# Fitting an antibody Fv to a MarR family regulator

The site on this target, a MarR family transcriptional regulator from Cellulomonas, mixes arginines and acidic side chains with aromatic rings on a mostly helical surface. A binder has to cover the rings while compensating the charged groups for any water it strips away.

Target sequence: MTTDADRSLAGDLTVTLHHLVDVVAEYADDVLTRRHGVTFSQYVFLHVLADLDHPDVTSLARCLRVTKAAVSKRVGGFVDAGWVRTLDDPSHGRRVLLELTDTGRRLVDHARADLEEDLAAAYGATPGVDPRTLHGDLTTLLDSMRAALGTRVPGSPLV

Starting Fv: VH: EVQLVQSGAEVKKPGESLKISCKGSGYDFTIYLIGWVRQMPGKGLEWMGMILLGNGNTRYSPSFQGQVTISADKSITTAYLQWSSLKASDTAMYYCARQEVPSPLDTDGPWGQGTLVTVSS VL: DIVMTQTPLSSPVTLGQPASISCRSSQSLPDFAARMSLSWLQQRPGQPPRLLIYKLSRRASGVPDRFSGSGAGTDFTLKISRVEAEDVGVYYCMQDHKSGITFGGGTKVEIK

In silico complex, binder last:
């Protein structure tokens, strides 16, 4: 049975979740730009690329929920920086695969370690909130909402 | 070995241009921020700005924005600090430093030896 | 900008005795920000600075355990439990929290 208070809370919760995502992203962007010289968007791109097994542009665009054109443009900058390289697919001559270079892997790894420590400190400093319990509740809600939509994005970490 | 080696001391007149360098060795410096720090004679430290060598992204202290240019040549792992027109008040020691990050393999955040810039008429 | 004010300006100390250096920020730093962005540098005479303490209380590589950092809010402290001759120099606090990097004015430690 749904009350007026339940409907009001559902609206408040939805708005709060939206703002929380935006604020955490802004916080992470500040940490990364100050200490590692990359934006959160750049970091997420490289991090997702590190987790995928030699994706092509289409697969990476789908995972990041951006256009193929946006992926292609960003790949150029990362190749120029020496962090990403392209590979020809030997089984499919028209397809180009992507991977991190050893240098790009090191960038992702040390930026991730630093960002995770900072976020753990920030979350742990929040009175009355246990991050482990919160993560469990949010994951349960996320799975429920995905099932209601009939869609899944398995294995997607921070995107 | 990990080190930052700066260009030698400079003696200049007001109005002249100058570009000093900071060359890194021992690690892949394209993924570390290199910062520039000024120390005026008998004074403390002032952060001027920083650059990521791999992509050329810069961030400047508000006090130095528009006063200097920070740039890099990643092919030789070198950062630069440049003035288009020196002033006598630019007389100082200038250090480059790799910004320290937590890493079990990073034994220190190396600083360059310093470049003394003297500007006098 | 966050102004970092150090006291004392000069700290003459007898060998083997403790020294305490204070750094006060113009704005309160949240504890997690202080933990992530507050550092101490040491500059020995005629040398470039070097990192001494980072993330509030962590010693950099090769820094002896007689050095310790602590603090919260606006008040931060570097302590040297037993001053040795090689500890002579100028000590700077440094912060990098949202307003860019700023340094304290420095505290000179010297042997009396």
């Amino acid at each position: 049975m749904t009350t007026d208070a339940d409907r009001s809370l559902a609206g408040d919760l939805t708005v709060t979740l939206h703002h929380l995502v935006d604020v955490v992203a802004e916080y992470a962007d500040d940490v990364l730009t100050r200490r590692h010289g990359v934006t959160f968007s750049q970091y997420v791109f490289l991090h997702v690329l590190a987790d995928l097994d030699h994706p092509d542009v289409t697969s990476l665009a789908r995972c990041l929920r951006v256009t193929k054109a946006a992926v292609s443009k960003r790949v150029g900058g990362f190749v120029d920086a020496g962090w990403v390289r392209t590979l020809d697919d030997p089984s499919h001559g028209r397809r180009v695969l992507l991977e991190l270079t050893d240098t790009g892997r090191r960038l992702v790894d040390h930026a991730r370690a630093d960002l995770e420590e900072d976020l753990a400190a920030a979350y742990g400093a929040t009175p009355g909130v246990d991050p482990r319990t919160l993560h469990g509740d949010l994951t349960t809600l996320l799975d429920s909402m995905r099932a209601a939509l009939g869609t899944r994005v398995p294995g997607s970490p921070l995107v | 070995e990990v080190q930052l080696v700066q260009s030698g001391a400079e003696v200049k007149k007001p109005g002249e241009s100058l570009k000093i360098s900071c060359k890194g060795s021992g690690y892949d410096f394209t993924i570390y921020l290199i910062g520039w720090v000024r120390q005026m004679p008998g004074k403390g430290l002032e952060w001027m700005g920083m650059i990521l060598l791999g992509n050329g992204n810069t961030r400047y202290s508000p006090s130095f924005q528009g006063q200097v240019t920070i740039s890099a040549d990643k092919s030789i792992t070198t950062a630069y600090l440049q003035w288009s027109s020196l002033k006598a008040s630019d007389t100082a020691m200038y250090y480059c430093a790799r910004q320290e990050v937590p890493s079990p393999l990073d034994t220190d955040g190396p600083w360059g030896q310093g470049t003394l810039v003297t500007v006098s008429s | 900008d966050i102004v970092m004010t150090q006291t004392p300006l000069s700290s003459p100390v007898t060998l083997g005795q403790p020294a305490s250096i204070s750094c006060r920020s113009s704005q309160s730093l949240p504890d997690f920000a202080a933990r992530m962005s507050l550092s101490w540098l040491q500059q020995r005479p005629g040398q470039p600075p070097r990192l001494l303490i980072y993330k509030l209380s962590r010693r950099a590589s090769g820094v002896p355990d007689r050095f310790s950092g602590s603090g919260a809010g606006t008040d931060f402290t570097l302590k040297i439990s037993r001053v040795e001759a090689e500890d002579v120099g100028v000590y700077y606090c440094m912060q990098d929290h949202k307003s860019g990097i700023t340094f304290g004015g420095g505290t000179k430690v010297e042997i009396k």

Nothing here is measured: structures and outcomes alike come from computational prediction. Binder residues carry the prefix VH or VL, all others belong to the target, and numbering is sequential along each chain.

## VH Tyr32Arg

In a word, the prediction for VH Tyr32Arg is "better". The tyrosine in CDR-H1 rests against target His110. Arginine keeps that contact and adds a hydrogen bond, while VH Ser103 also bonds to His110 and VH Leu33 reaches Gly37. The gain may owe as much to these neighbors as to arginine itself. This candidate becomes the working design.

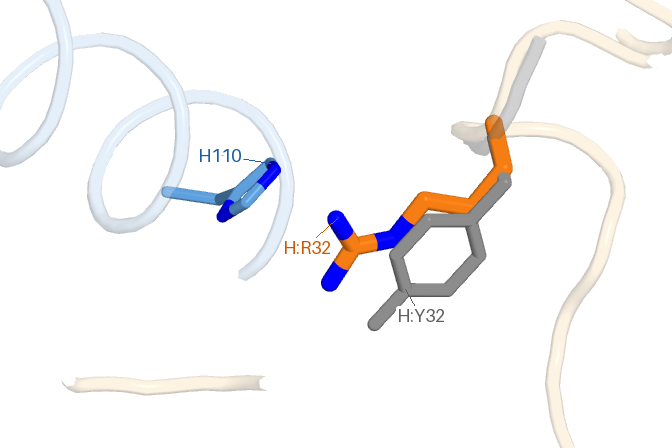
VH Tyr32Arg beside target His110, with the old side chain gray, the new one orange and the target blue. In every panel, a dashed line is a polar contact in that particular model; some don't hold up in repeat predictions, and the text doesn't count them.

## VH Ser103Tyr

Relative to the working design, VH Ser103Tyr is predicted to make a roughly equivalent binder. This CDR-H3 position trades its hydrogen bond to His110 for packing against His110 and Ala113, and VH Leu105 loses touch with Asp109. The changes plausibly cancel, and serine stays.

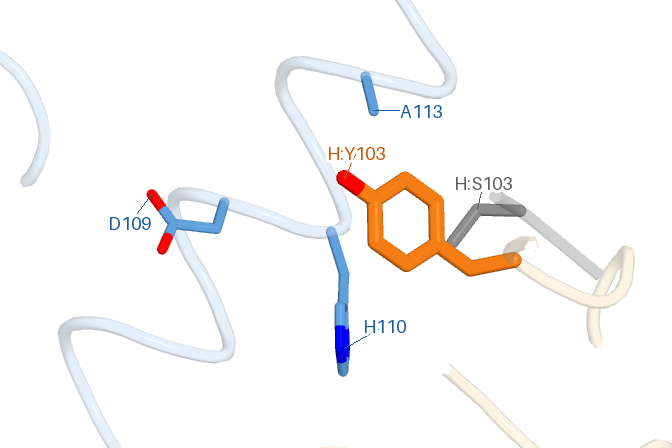
VH Ser103Tyr with target Asp109, His110 and Ala113.

## VH Ser103Asp

The computed change in binding for VH Ser103Asp is a decrease. Aspartate forms a salt bridge with Arg106 and touches His110, but lacks serine's hydrogen bond, and VH Leu105 again leaves Asp109. Tyrosine tolerates both losses, so the added cost may come from putting a negative charge near Asp109 and Asp114. The mutation is dropped.

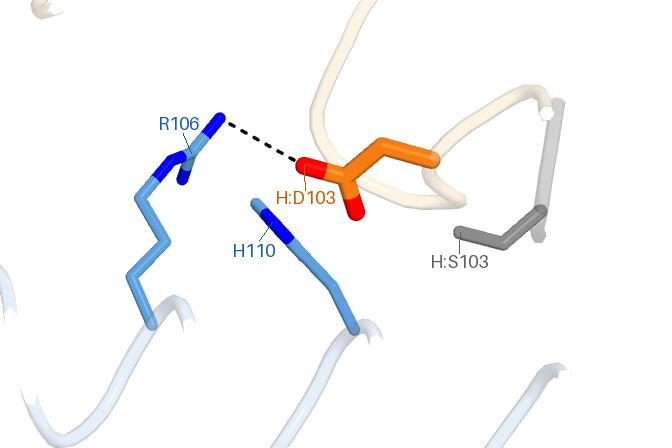
VH Ser103Asp with target Arg106 and His110.

## VH Gly54Met

Here the binder carries VH Gly54Met, and is predicted to underperform the working design by a wide margin. The CDR-H2 glycine only grazes Ala81 and Trp83. With methionine, the complex cannot be placed reliably, so there are no new contacts to read. The loop may need glycine's small size or backbone freedom, and glycine is kept.

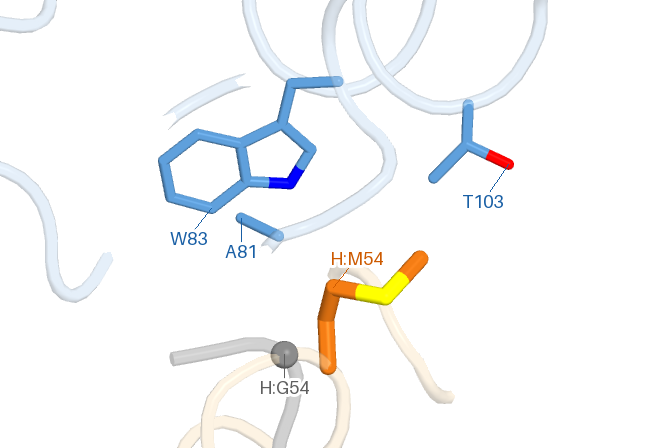
VH Gly54Met with target Ala81, Trp83 and Thr103.

## VH Arg59Ser, VL Asp96Lys and VL Lys98Val

Given VH Arg59Ser, VL Asp96Lys and VL Lys98Val, the candidate is expected to fall far short of the working design. Beforehand, VH Arg59 leans on Arg34, VL Asp96 forms a salt bridge with it, and VL Lys98 brushes Glu26, Asp30 and Arg34. No dependable binding geometry emerges afterward. Reversing the CDR-L3 charge that faces Arg34 is a reasonable suspect, though it is not tested alone. All three mutations are discarded.

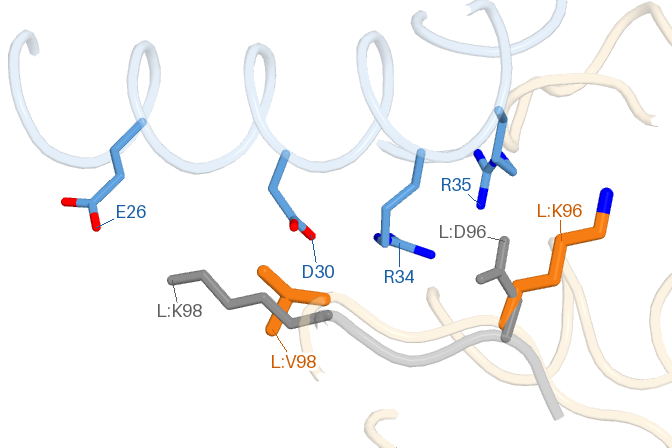
VL Lys98Val and VL Asp96Lys, overlaid on the earlier design's pose, with target Glu26, Asp30, Arg34 and Arg35.

## VH Leu52Ile, VH Arg59Tyr and VL Phe32Met

Summed up briefly, the forecast for VH Leu52Ile, VH Arg59Tyr and VL Phe32Met is "far worse". In CDR-H2, the leucine covers Gly37 and Trp83 and the arginine meets Arg34. In CDR-L1, the phenylalanine lies against Tyr27, Ala121, Ala122 and Ala125. Reshaping these together may spoil the fit, but the candidate's placement is too uncertain to show how. None is retained.

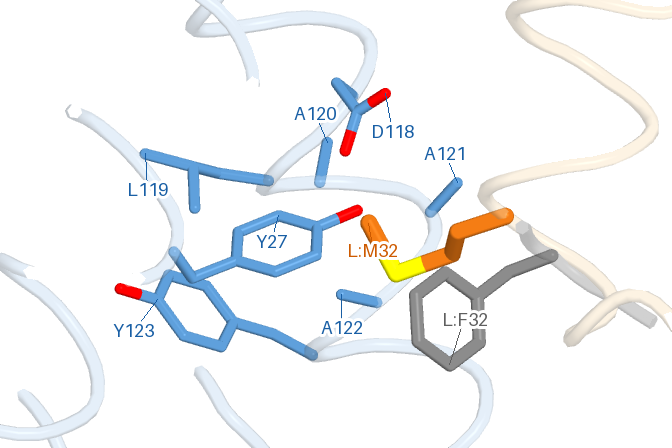
VL Phe32Met, overlaid on the earlier design's pose, with target Tyr27 and Asp118 through Tyr123.

## VH Ser103Thr, VL Phe32Met and VL Arg35Tyr

Compared with the working design, VH Ser103Thr, VL Phe32Met and VL Arg35Tyr make a poorer predicted binder. Threonine touches Asp114 instead of bonding to His110. Methionine keeps Tyr27 and Ala122 but misses Ala121 and Ala125. Tyrosine hydrogen-bonds to Glu117, whereas the arginine only skims Ala121. The new bond may not repay the losses, although the individual effects cannot be separated. The working design stands.

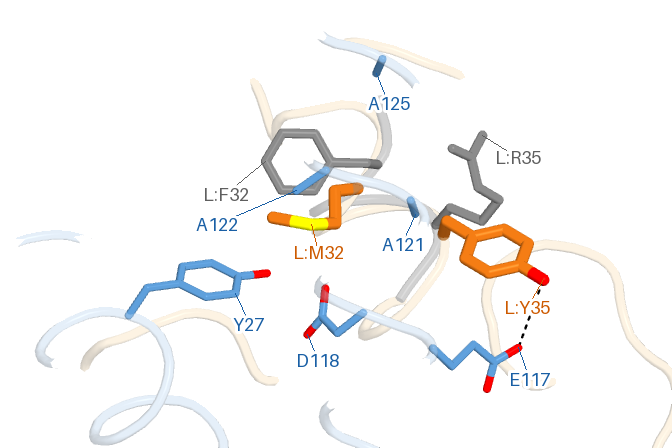
VL Phe32Met and VL Arg35Tyr with target Tyr27, Glu117, Asp118, Ala121, Ala122 and Ala125.

## VH Leu33Tyr

For VH Leu33Tyr, predicted binding shows a large decrease. The CDR-H1 leucine fits against target Arg35, His36 and Gly37. Tyrosine gives up His36, reaches Arg34 and hydrogen-bonds to the Thr33 backbone. CDR-H3 gains some packing, but VH Ile31 loses Trp83 and VL Phe32 loses Ala125. The bulkier ring may shift the Fv away from these hydrophobic contacts, and leucine stays.

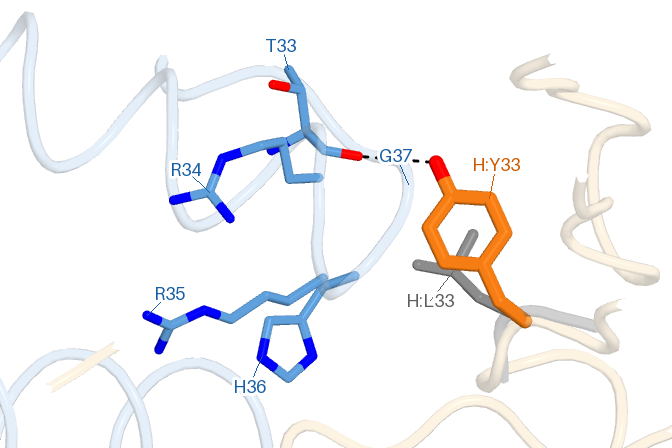
VH Leu33Tyr with target Thr33 through Gly37.

## VH Leu53Pro, VH Gln99Arg and VH Glu100Phe

This candidate, carrying VH Leu53Pro, VH Gln99Arg and VH Glu100Phe, outperforms the working design in modelled binding. VH positions 53 and 100 have no consistent target contact before or after. VH Gln99 hydrogen-bonds to the Arg34 backbone, while its replacement rests on target Arg35, bringing positive charge near both arginines.

Those contacts do not explain the gain. Elsewhere, VH Thr30 bonds to Trp83, VH Asp28 settles against Arg106 and VH Val101 meets His36, although VH Asn55 loses a bond to the Gly37 backbone. Altered loop shape may be responsible, but no single mutation can be credited. All three are carried forward.

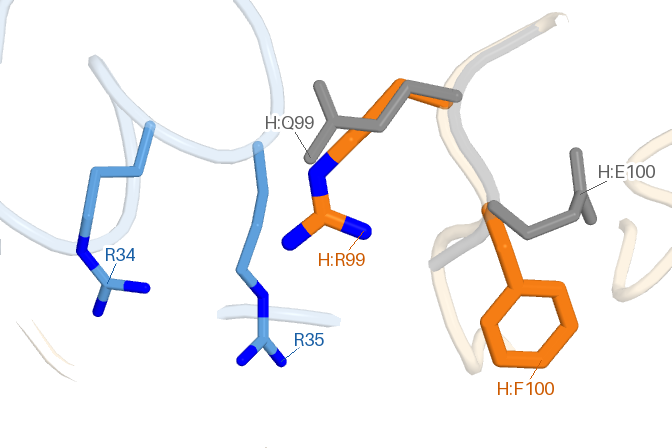
VH Gln99Arg and VH Glu100Phe with target Arg34 and Arg35.

## VH Arg32Ile

Given VH Arg32Ile, the candidate is expected to surpass the working design. By now the arginine lies against His110 without its earlier hydrogen bond, and isoleucine scarcely reaches that ring. Instead, VH Asp106 meets His110, VH Pro104 meets Asp114 and Glu117, and VH Arg99 is no longer close to target Arg34 and Arg35. A smaller, neutral side chain may let CDR-H3 settle with less repulsion. This becomes the working design.

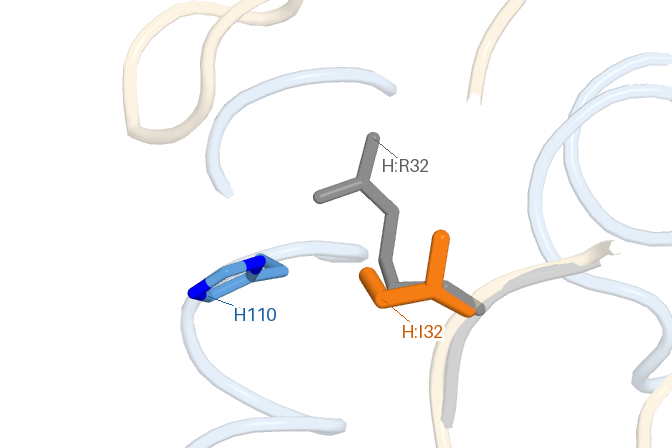
VH Arg32Ile with target His110.

## VL His97Arg

One word covers the predicted effect of VL His97Arg: neutral. Either side chain at this CDR-L3 position makes only glancing contact with Arg34, probably too little for the added charge to matter. Histidine remains.

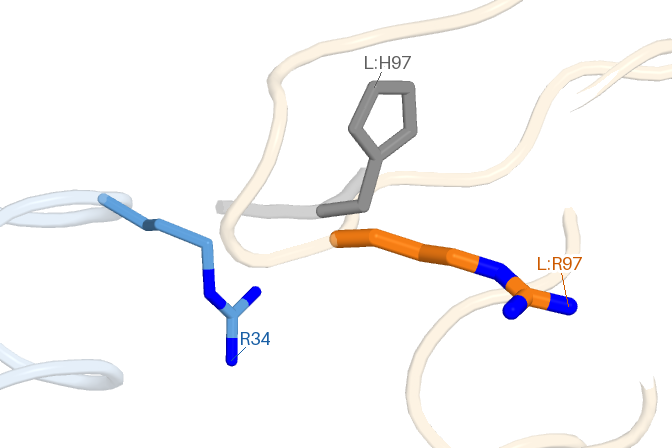
VL His97Arg with target Arg34.

## VH Asn55Leu

Against the working design, VH Asn55Leu gives a binder of about equal computed strength. Leucine preserves asparagine's contact with Trp83 and extends to Phe78. Salt bridges appear from VH Lys74 to Asp80 and from VH Arg99 to Asp114, while VL Met36 loses Glu117. The added contacts bring no clear benefit, and asparagine is kept.

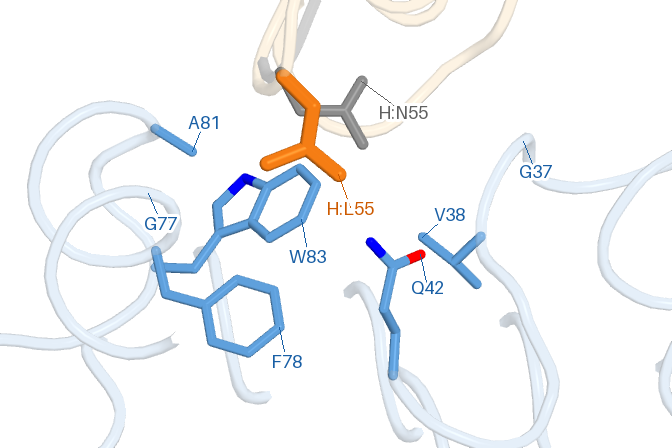
VH Asn55Leu with target residues including Gly37, Phe78 and Trp83.

## VL Phe32Trp

The modelled change in binding for VL Phe32Trp is essentially none. Tryptophan covers Tyr27, Ala122 and Ala125 as phenylalanine does, and adds Ala121. VH Met50 reaches Arg34 and VL Asp96 pairs with target Arg35, but VH Asp28 leaves Thr103. Either aromatic ring seems to suit this patch, and phenylalanine stays.

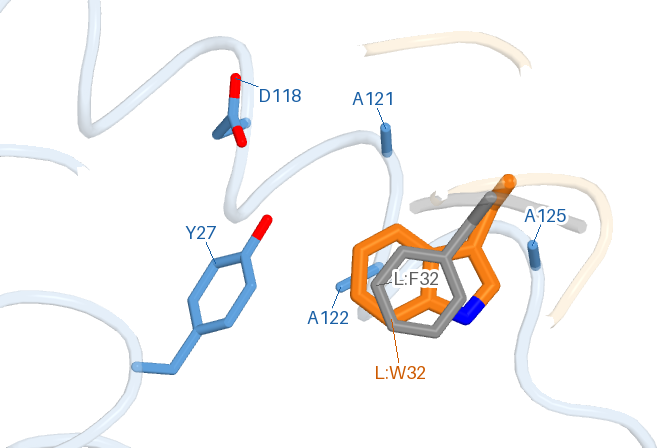
VL Phe32Trp with target Tyr27, Asp118, Ala121, Ala122 and Ala125.

## VL Arg58His

Here the binder carries VL Arg58His, and roughly matches the working design in predicted binding. The CDR-L2 arginine's salt bridge to Glu117 disappears, and histidine finds no lasting partner. A new bridge from VH Arg99 to Asp114 may compensate, or the original may contribute little. The mutation is not adopted.

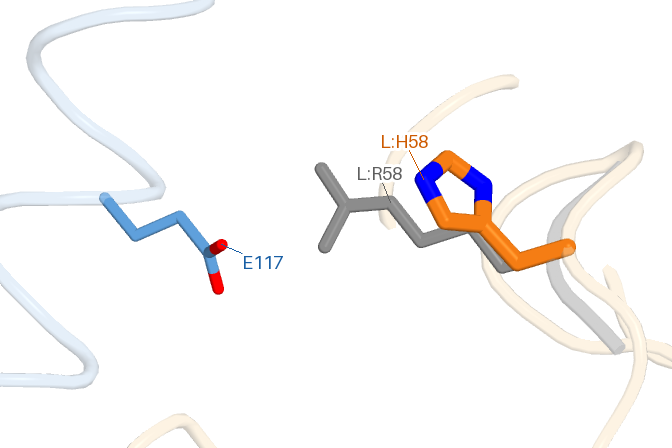
VL Arg58His with target Glu117.

## VL Leu56Gly

With VL Leu56Gly, the candidate is expected to bind about as well as the working design. Neither residue at this CDR-L2 position consistently touches the target. VL Lys55 gains a salt bridge to Asp114, and VL Asp96 gains one to target Arg35, which VH Val101 also meets. Packing is lost between VL Asp96 and Arg34 and between VL Lys98 and Asp30. These indirect shifts appear to balance, and leucine remains.

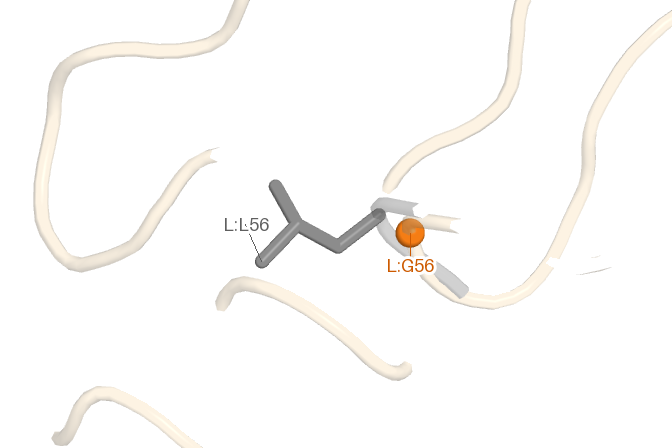
VL Leu56Gly, with no target residue near enough to draw.

## The resulting design

The best design overall carries VH Tyr32Ile, reached by way of arginine, together with VH Leu53Pro, VH Gln99Arg and VH Glu100Phe. It is predicted to bind far better than the starting Fv, with a confidently modelled interface.

Final Fv: VH: EVQLVQSGAEVKKPGESLKISCKGSGYDFTIILIGWVRQMPGKGLEWMGMILPGNGNTRYSPSFQGQVTISADKSITTAYLQWSSLKASDTAMYYCARRFVPSPLDTDGPWGQGTLVTVSS VL: DIVMTQTPLSSPVTLGQPASISCRSSQSLPDFAARMSLSWLQQRPGQPPRLLIYKLSRRASGVPDRFSGSGAGTDFTLKISRVEAEDVGVYYCMQDHKSGITFGGGTKVEIK

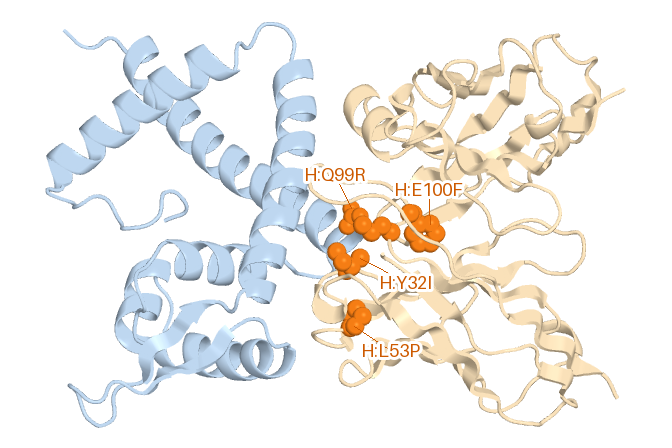
The final complex, with the target pale blue, the binder pale orange and the side chains that differ from the start as orange spheres.

## What this target wants

The predictions favor hydrophobic cover from VH Ile31 and VH Leu52 around Trp83, and an aromatic ring at VL 32 against Tyr27 and the nearby alanines. VH Pro104 and VH Leu105 line the helix from Asp109 to Glu117. Complementary charges accompany this packing: VH Asp28 faces Arg106, VL Asp96 faces Arg34, and VL Lys55 faces Glu117.

At VH 32, compact isoleucine is preferred in the final loop setting, apparently for what it lets its neighbors do. The mutations at VH 53, 99 and 100 are supported only as a group.

The predictions argue against extra bulk in place of VH Leu33 or VH Gly54, against aspartate at VH 103 and, less certainly, against reversing the charge of VL Asp96. A new hydrogen bond or salt bridge does not reliably improve predicted binding here, so each is best weighed against what the rest of the interface loses.